Substitutions in a nanobody against MJ0173

The target was the putative transcriptional regulatory protein MJ0173 from Methanocaldococcus jannaschii: MVEDSFLTDTQIKVLKLRKKGLTQEEIAKMLGTSRANISMIEKRAKENIKKAYNTIKIYNRIMAPLSIEIEEGTDVLEIPDIVFKKADEEGIKVKYNTLELIELIKENASEFIEKRTVKKKFKIYILENGDLDVGGS

The starting nanobody, numbered sequentially along its chain, was: EVQLLESGGGEVQPGGSLRLSCAASGFTFGEVLDSWYRQAPGKQREWVSVITDNGSTHYAESVKGRFTISRDNAKNTLYLQMSSLRAEDTAVYYCAKYYFDDDMNYESYWGQGTLVTVKP

The two are predicted to dock like this:
Amino acid sequence: MVEDSFLTDTQIKVLKLRKKGLTQEEIAKMLGTSRANISMIEKRAKENIKKAYNTIKIYNRIMAPLSIEIEEGTDVLEIPDIVFKKADEEGIKVKYNTLELIELIKENASEFIEKRTVKKKFKIYILENGDLDVGGS
Amino acid sequence: EVQLLESGGGEVQPGGSLRLSCAASGFTFGEVLDSWYRQAPGKQREWVSVITDNGSTHYAESVKGRFTISRDNAKNTLYLQMSSLRAEDTAVYYCAKYYFDDDMNYESYWGQGTLVTVKP
């Protein structure tokens, strides 16, 4: 009864029981297997979820109507102006205000910045719905 | 100490205009974002507009084309020119200043707000 997804029926069952608060040992008893097997099933389920999320992120970046390369040496506090200007030129409405953009960059582009300065160039993708994603070049 | 005082609120008819002012006082250094926020009764505070240190401006979609933010650095005063006012613009309007350090952490300072009422 698995919908067409990367999760198996057993993985879904384990995830549901974990959400209800059952331990891996309790689930193992319920399903007639070892705790080690439940641990492996749960680990594989989480890996499949991560891969699916990353697949969607990659697809969204490919289909993004706009990407902006942020050059090394850029002042991070100026990045929102760059984003808004480029989005306005393309008629795309950005979901975030200036402060939210700064917080998003700090959270998601930390590997490309040092203090307030971009140390390694990166890309900002503006999605059709006005959401943003940050990635390396 | 930074202190912010909003003024210019009041009652206005739909389609009318108001100009809000926010006077700042105190010693300030570093990077600054100057913003307007508003809070309607029973709703969360929402961002309205920002002007950056280099003078760039940005607006929430709901007010774009109707509101204009500006700043007079000589008077240390922030303005919000509101036009084509609608009932949904009724709110307490707050100005805010943001200061960022080298690690992009910030401190924020807020005024007490000024009430704008758009009457039917």
């Amino acid at each position: 009864m698995v919908e067409d997804s990367f999760l198996t029926d057993t993985q879904i069952k384990v995830l549901k029981l974990r959400k209800k608060g059952l331990t891996q040992e309790e689930i193992a008893k319920m399903l007639g297997t070892s705790r080690a097997n439940i641990s492996m099933i749960e680990k594989r389920a989480k890996e499949n979820i991560k891969k699916a999320y990353n697949t969607i992120k990659i697809y969204n970046r490919i289909m993004a109507p706009l990407s902006i390369e942020i050059e090394e040496g850029t002042d991070v506090l100026e990045i929102p102006d760059i984003v808004f200007k480029k989005a306005d030129e393309e008629g795309i409405k950005v979901k975030y205000n200036t402060l939210e953009l700064i917080e998003l960059i700090k959270e998601n582009a930390s590997e490309f910045i040092e203090k307030r300065t971009v140390k390694k160039k990166f890309k900002i993708y503006i999605l059709e719905n006005g959401d943003l994603d940050v990635g390396g070049s | 100490e930074v202190q912010l005082l909003e003024s210019g609120g009041g009652e206005v008819q739909p389609g009318g205009s108001l100009r809000l002012s926010c006077a700042a006082s105190g010693f300030t250094f570093g990077e600054v974002l100057d913003s307007w926020y508003r809070q309607a009764p029973g709703k969360q505070r929402e961002w309205v507009s920002v002007i950056t240190d280099n003078g760039s401006t940005h607006y929430a979609e709901s007010v774009k084309g109707r509101f204009t933010i500006s700043r007079d650095n000589a008077k240390n005063t922030l303005y919000l020119q509101m036009s084509s006012l609608r009932a949904e613009d009724t709110a307490v309007y707050y100005c805010a200043k943001y200061y960022f350090d080298d690690d992009m952490n910030y401190e924020s300072y807020w005024g007490q707000g000024t009430l704008v009422t758009v009457k039917p």

Every structure and binding outcome here was predicted by computation, and none was measured.

Mutant 1. Binding after D to L at position 53, Y to N at 98 and M to L at 104 was predicted to be weaker than for the starting design, which remained the incumbent. In CDR3, Y98 had rested on target L99, and M104 on target V76, K106 and R116, while D53 had no regular partner. The mutant could not be placed reliably, but a small polar asparagine was plausibly a poor neighbour for leucine.

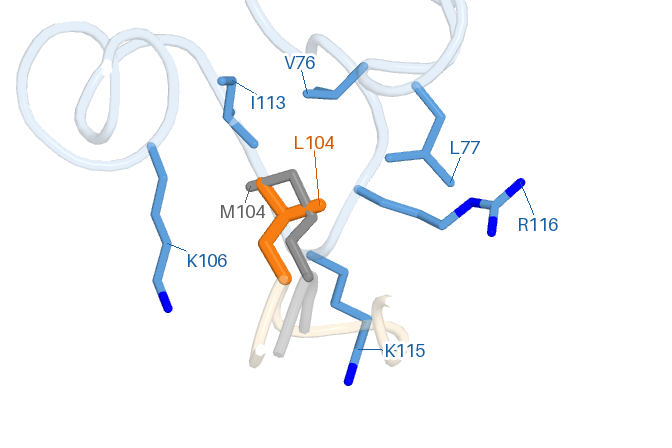
M to L at position 104, with the old side chain gray, the new one orange and target residues, including V76, K106 and R116, blue. Throughout, dashed lines are the polar contacts of just the one model drawn; the description keeps to bonds found in a majority of the models.

Mutant 2. N to S at position 54 with Y to I at 98 gave a better predicted binder, which became the incumbent. In CDR2, S54 gave up the asparagine's marginal contact with target D81, while I98 lay against target L99 as the tyrosine had. A compact aliphatic side chain may have suited that leucine better, although neither substitution was tested alone.

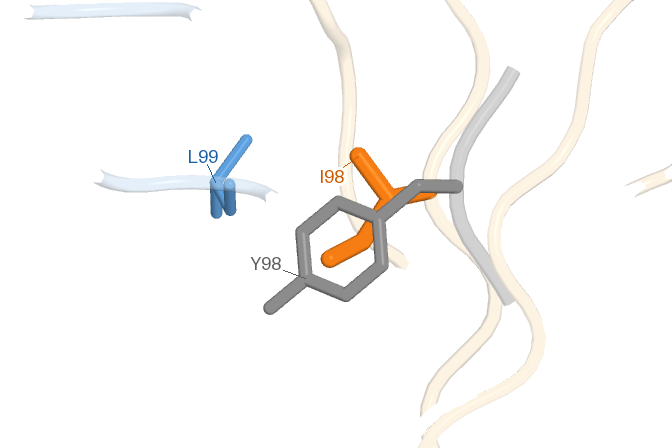
Y to I at position 98, beside target L99.

Mutant 3. If I had to sum up the prediction for L to F at position 33, D to I at 53 and M to L at 104 in a word, it would be better, and all three were carried forward. F33 kept target T98 and traded L99 for L77 and I102. I53 settled against target L77 and E78, where the aspartate had made no lasting contact, and L104 retained the methionine's partners. Binder T52 and S54 replaced S56 in hydrogen bonding to target D81. Fuller cover of target L77 could have helped, as could removing a negative charge near E78 and D81.

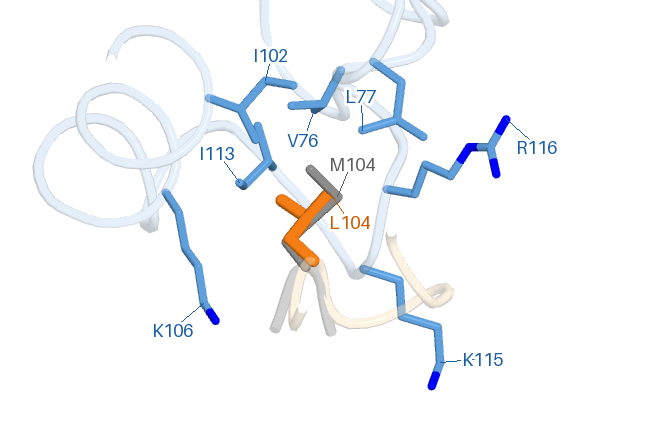
M to L at position 104, among target V76, L77, K106 and R116.

Mutant 4. Carrying F to L at position 33, D to M at 34 and I to Q at 53, the binder was about unchanged in predicted binding, so the incumbent stayed. L33 and Q53 only grazed the target around L77, and position 34 remained out of contact. New hydrogen bonds from binder S54 and S56 to target E78 and D81 may have offset the looser packing.

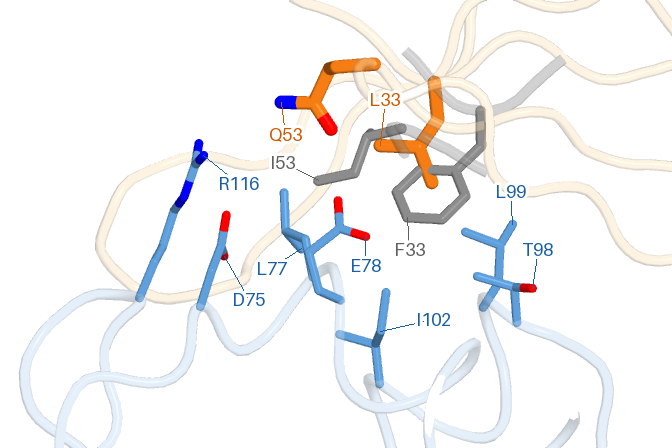
F to L at position 33 and I to Q at 53, with target L77, E78, T98 and L99.

Mutant 5. According to the model, V to Y at position 50, F to E at 100 and Y to N at 106 greatly diminished binding. F100 had covered target L77, L99 and I102, Y106 had lain on target L99 and E103, and V50 had brushed target T98. No dependable complex emerged. I suspected the cost of putting a carboxylate on a hydrophobic patch, though the other substitutions could have contributed.

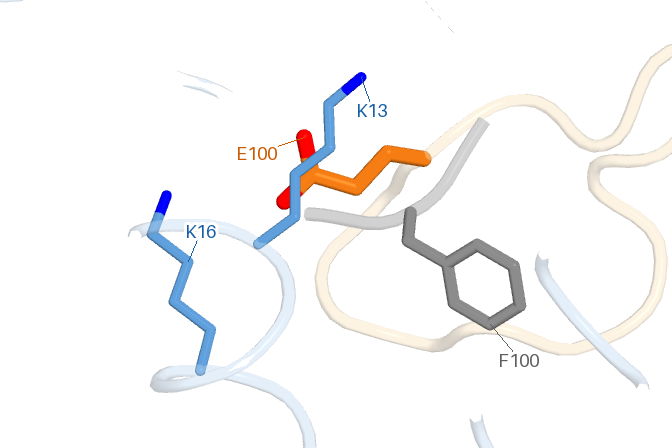
F to E at position 100, with the old binder laid onto the new pose and target K13 and K16 drawn.

Mutant 6. The computed verdict on E to Q at position 31, T to N at 52 and H to I at 58 was reduced affinity. Q31 lost the salt bridge to target R116, and I58 stayed on target F84 but could not supply the histidine's hydrogen bond to D81. N52 bonded to both target D81 and T98, which apparently did not make up for those polar losses.

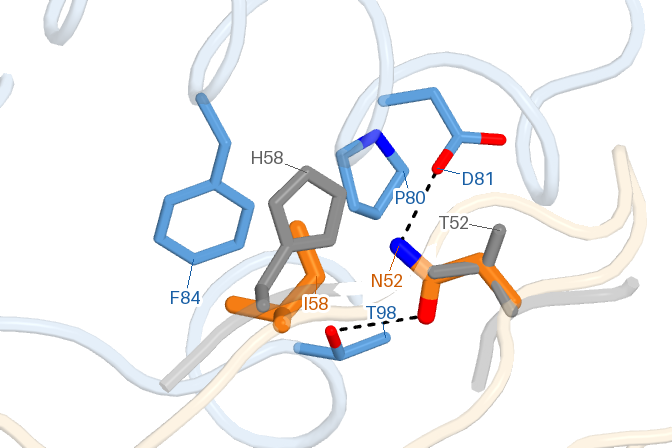
T to N at position 52 and H to I at 58, with target D81, F84 and T98.

Mutant 7. Binding after H to S at position 58, D to W at 102 and Y to M at 106 was predicted to be about the same, and the mutant was not kept. W102 preserved the backbone hydrogen bond to target R116 and added packing against K115 and R116. That gain may have been cancelled by S58 and M106, which only skimmed target F84 and E103, where rings had sat before.

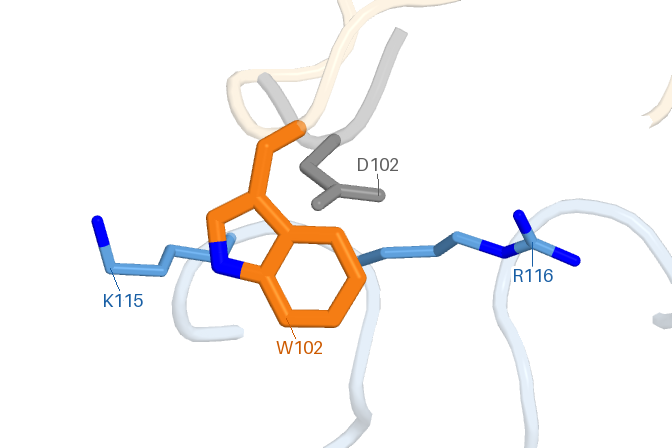
D to W at position 102, beside target K115 and R116.

Mutant 8. F to L at position 33, I to Q at 53 and L to M at 104 were modelled as roughly neutral, leaving the incumbent in place. L33 held only target T98, Q53 made no consistent contact, and M104 matched the leucine's partners. This sequence differed from mutant 2 only in having glutamine for aspartate at 53, which suggested that mutant 3 owed much to losing that charge.

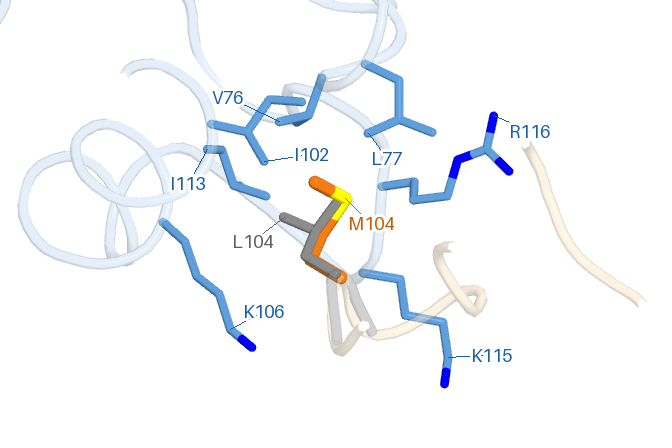
L to M at position 104, among target V76, L77, K106 and R116.

Mutant 9. Summed up briefly, the prediction for S to N at position 54 with F to I at 100 was far worse. S54 had hydrogen bonded to target D81 and F100 had spanned target L77, L99 and I102, but the new pose was too uncertain to read. Since the starting design had accommodated N54, the missing ring was the likelier cause, implying that hydrophobicity alone was insufficient at 100.

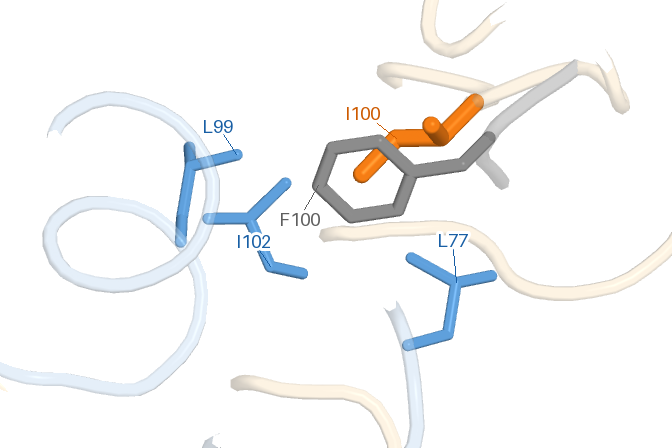
F to I at position 100, with target L77, L99 and I102.

Mutant 10. With F to W at position 33, V to L at 50 and T to K at 52, the binder was severely impaired in predicted binding. The new contacts did not explain this well: W33 kept the phenylalanine's partners, L50 met target T98, and K52 formed salt bridges with target E78 and D81. Three larger side chains may have crowded the interface, since binder I53 left target L77 and binder K64 lost its salt bridge to target D88.

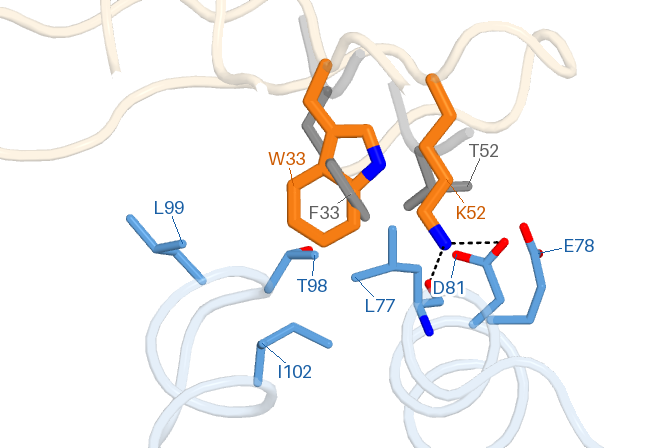
F to W at position 33 and T to K at 52, with target L77, E78, D81 and T98.

Mutant 11. From what the model said, F to D at position 33, I to W at 53 and F to W at 100 likely diminished binding. W100 still covered target L77, L99 and I102, and W53 still reached L77. D33, however, lost target L77 and I102 and scarcely met T98, so a charge beside that nonpolar surface seemed the most plausible liability.

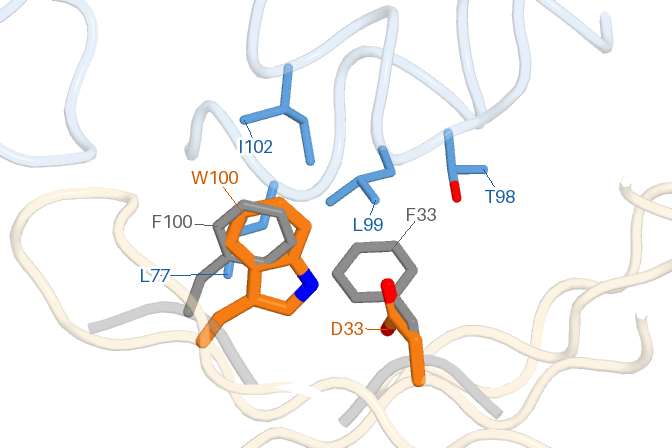
F to W at position 100 and F to D at 33, with target L77, T98, L99 and I102.

Mutant 12. The call on F to L at position 33 with L to M at 104 was no real change in predicted affinity, and the incumbent stood. L33 lay on target T98 and L99 and no longer on L77 and I102. M104 reproduced the leucine's contacts, including the backbone hydrogen bond to target K106. Both sites appeared to accept these modest hydrophobic exchanges.

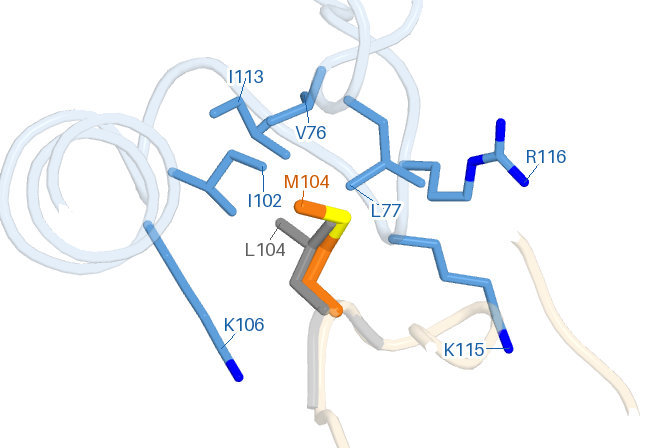
L to M at position 104, with target V76, L77, K106 and R116.

Mutant 13. Binding after T to K at position 52 and F to V at 100 was computed to be weaker. V100 reached target L77 but fell short of L99 and I102. K52 again paired with target E78 and D81, and again binder I53 came off target L77. Either substitution could have been responsible, and the new salt bridges did not rescue the pair.

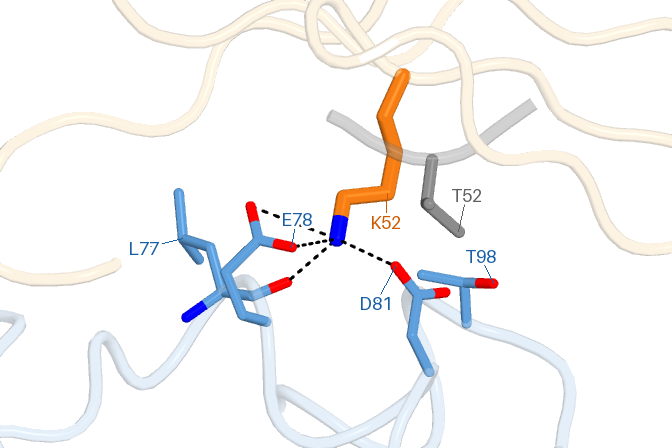
T to K at position 52, with target L77, E78, D81 and T98.

Mutant 14. G to S at position 30, S to G at 56 and Y to R at 99 gave a slightly better predicted binder, which became the incumbent. Binder positions 30 and 99 had no persistent target contact before or after, and G56, like the serine, only brushed target D81. Binder S54 lost its hydrogen bond to that aspartate, so the contacts offered no explanation for the small gain.

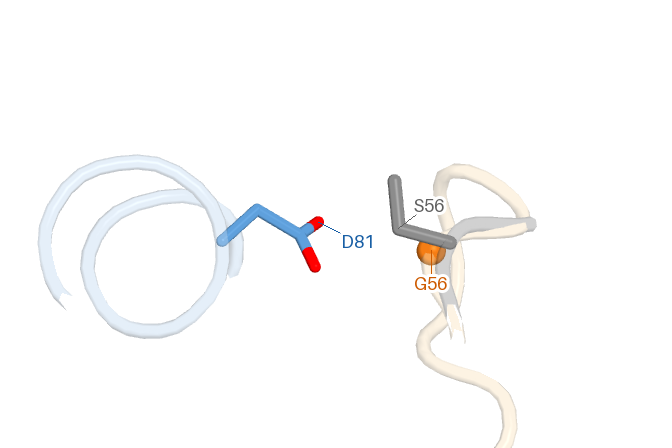
S to G at position 56, beside target D81.

Mutant 15. My one word for the predicted effect of E to D at position 31, F to V at 100 and N to W at 105 would be worse. D31 kept the salt bridge to target R116, but W105 gave up a hydrogen bond to target K106, and V100 again lost target L99 and I102. A second setback involving valine strengthened the case for a large side chain at 100.

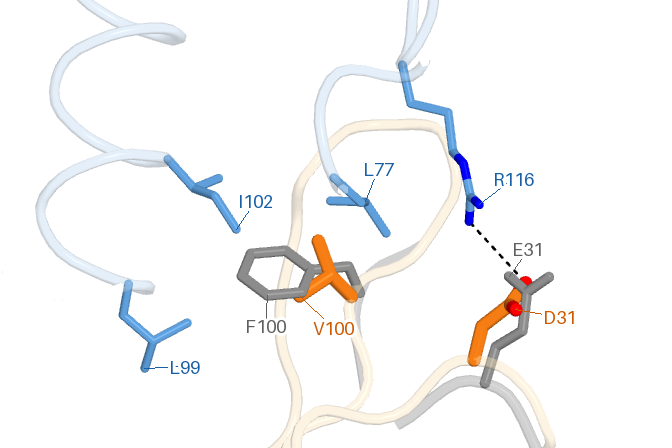
F to V at position 100 and E to D at 31, with target L77, L99, I102 and R116.

Mutant 16. Carrying F to S at position 33, D to E at 102 and L to W at 104, the binder was predicted to bind far less well than the incumbent. F33 had sat on target L77, T98 and I102, L104 among target V76, K106 and R116, and D102 had bonded to target R116 through the backbone. Without a trustworthy pose, I could only guess that serine removed too much packing or tryptophan added too much bulk.

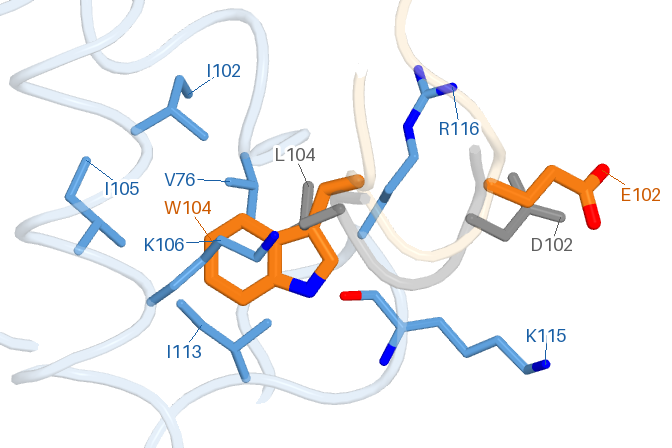
L to W at position 104 and D to E at 102, with target V76, K106, K115 and R116.

Mutant 17. By the model's account, T to N at position 52, D to Y at 102 and Y to A at 106 had little net effect on binding, and they were not retained. N52 hydrogen bonded to target T98 in place of D81, and A106 lost target L99 and E103. Y102 added packing on target K115 and R116, so, as in mutant 7, a ring gained at 102 may have compensated for one lost at 106.

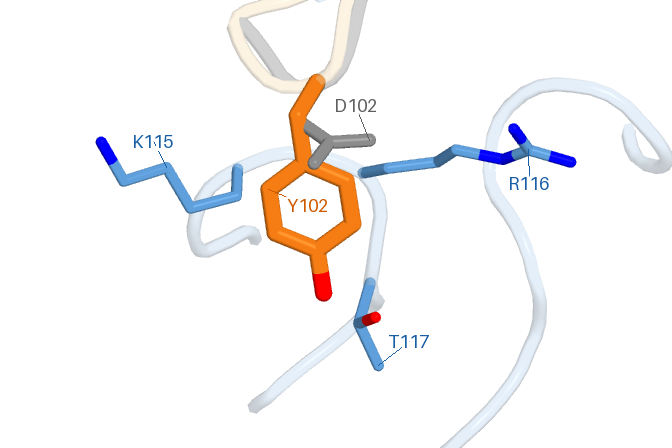
D to Y at position 102, with target K115, R116 and T117.

Mutant 18. The verdict on D to W at position 102 with L to Y at 104 was lower predicted affinity. W102 lay against target K115 and R116, and Y104 added hydrogen bonds to the backbone of target V76 and R116. Yet binder F33 lost target L77, and binder I98 lost target L99. Because W102 had been tolerated in mutant 7, I inferred that the bulkier residue at 104 had disturbed the central packing.

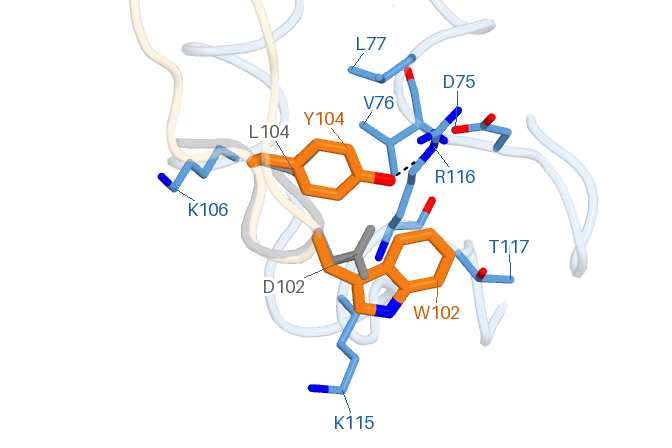
L to Y at position 104 and D to W at 102, with target V76, L77, K106, K115 and R116.

The best design overall was mutant 14, predicted to bind far better than the start, with moderate confidence in its interface. It carried S54 and I98 from mutant 2, F33, I53 and L104 from mutant 3, and its own S30, G56 and R99.

Its sequence was: EVQLLESGGGEVQPGGSLRLSCAASGFTFSEVFDSWYRQAPGKQREWVSVITISGGTHYAESVKGRFTISRDNAKNTLYLQMSSLRAEDTAVYYCAKIRFDDDLNYESYWGQGTLVTVKP

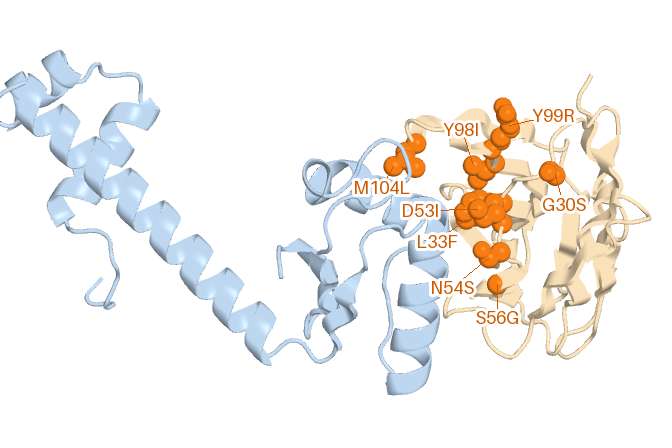
The whole final complex, with the target pale blue, the binder pale orange and side chains that differ from the start as orange spheres.

The predictions favored a binder that covered the hydrophobic patch of target L77, L99 and I102. Binder F100 appeared central: every mutant that replaced it fared worse, although always alongside other substitutions, and only tryptophan was seen to keep its contacts. Around it, the preferred binder residues were phenylalanine or leucine at 33, isoleucine at 98, and leucine or methionine at 104, facing target V76, K106 and R116.

Near the target's acidic E78 and D81, the models favored an uncharged isoleucine or glutamine at binder position 53, with T52 and H58 supplying hydrogen bonds. At the rim, binder E31 and K64 formed salt bridges to target R116 and D88, and binder N105 hydrogen bonded to target K106. Binder positions 102 and 106 were more forgiving, at least when changed together. The choices to avoid, as far as combined substitutions could show, were small or charged residues at 100, small polar ones at 33 or 98, lysine at 52 and large aromatics at 104.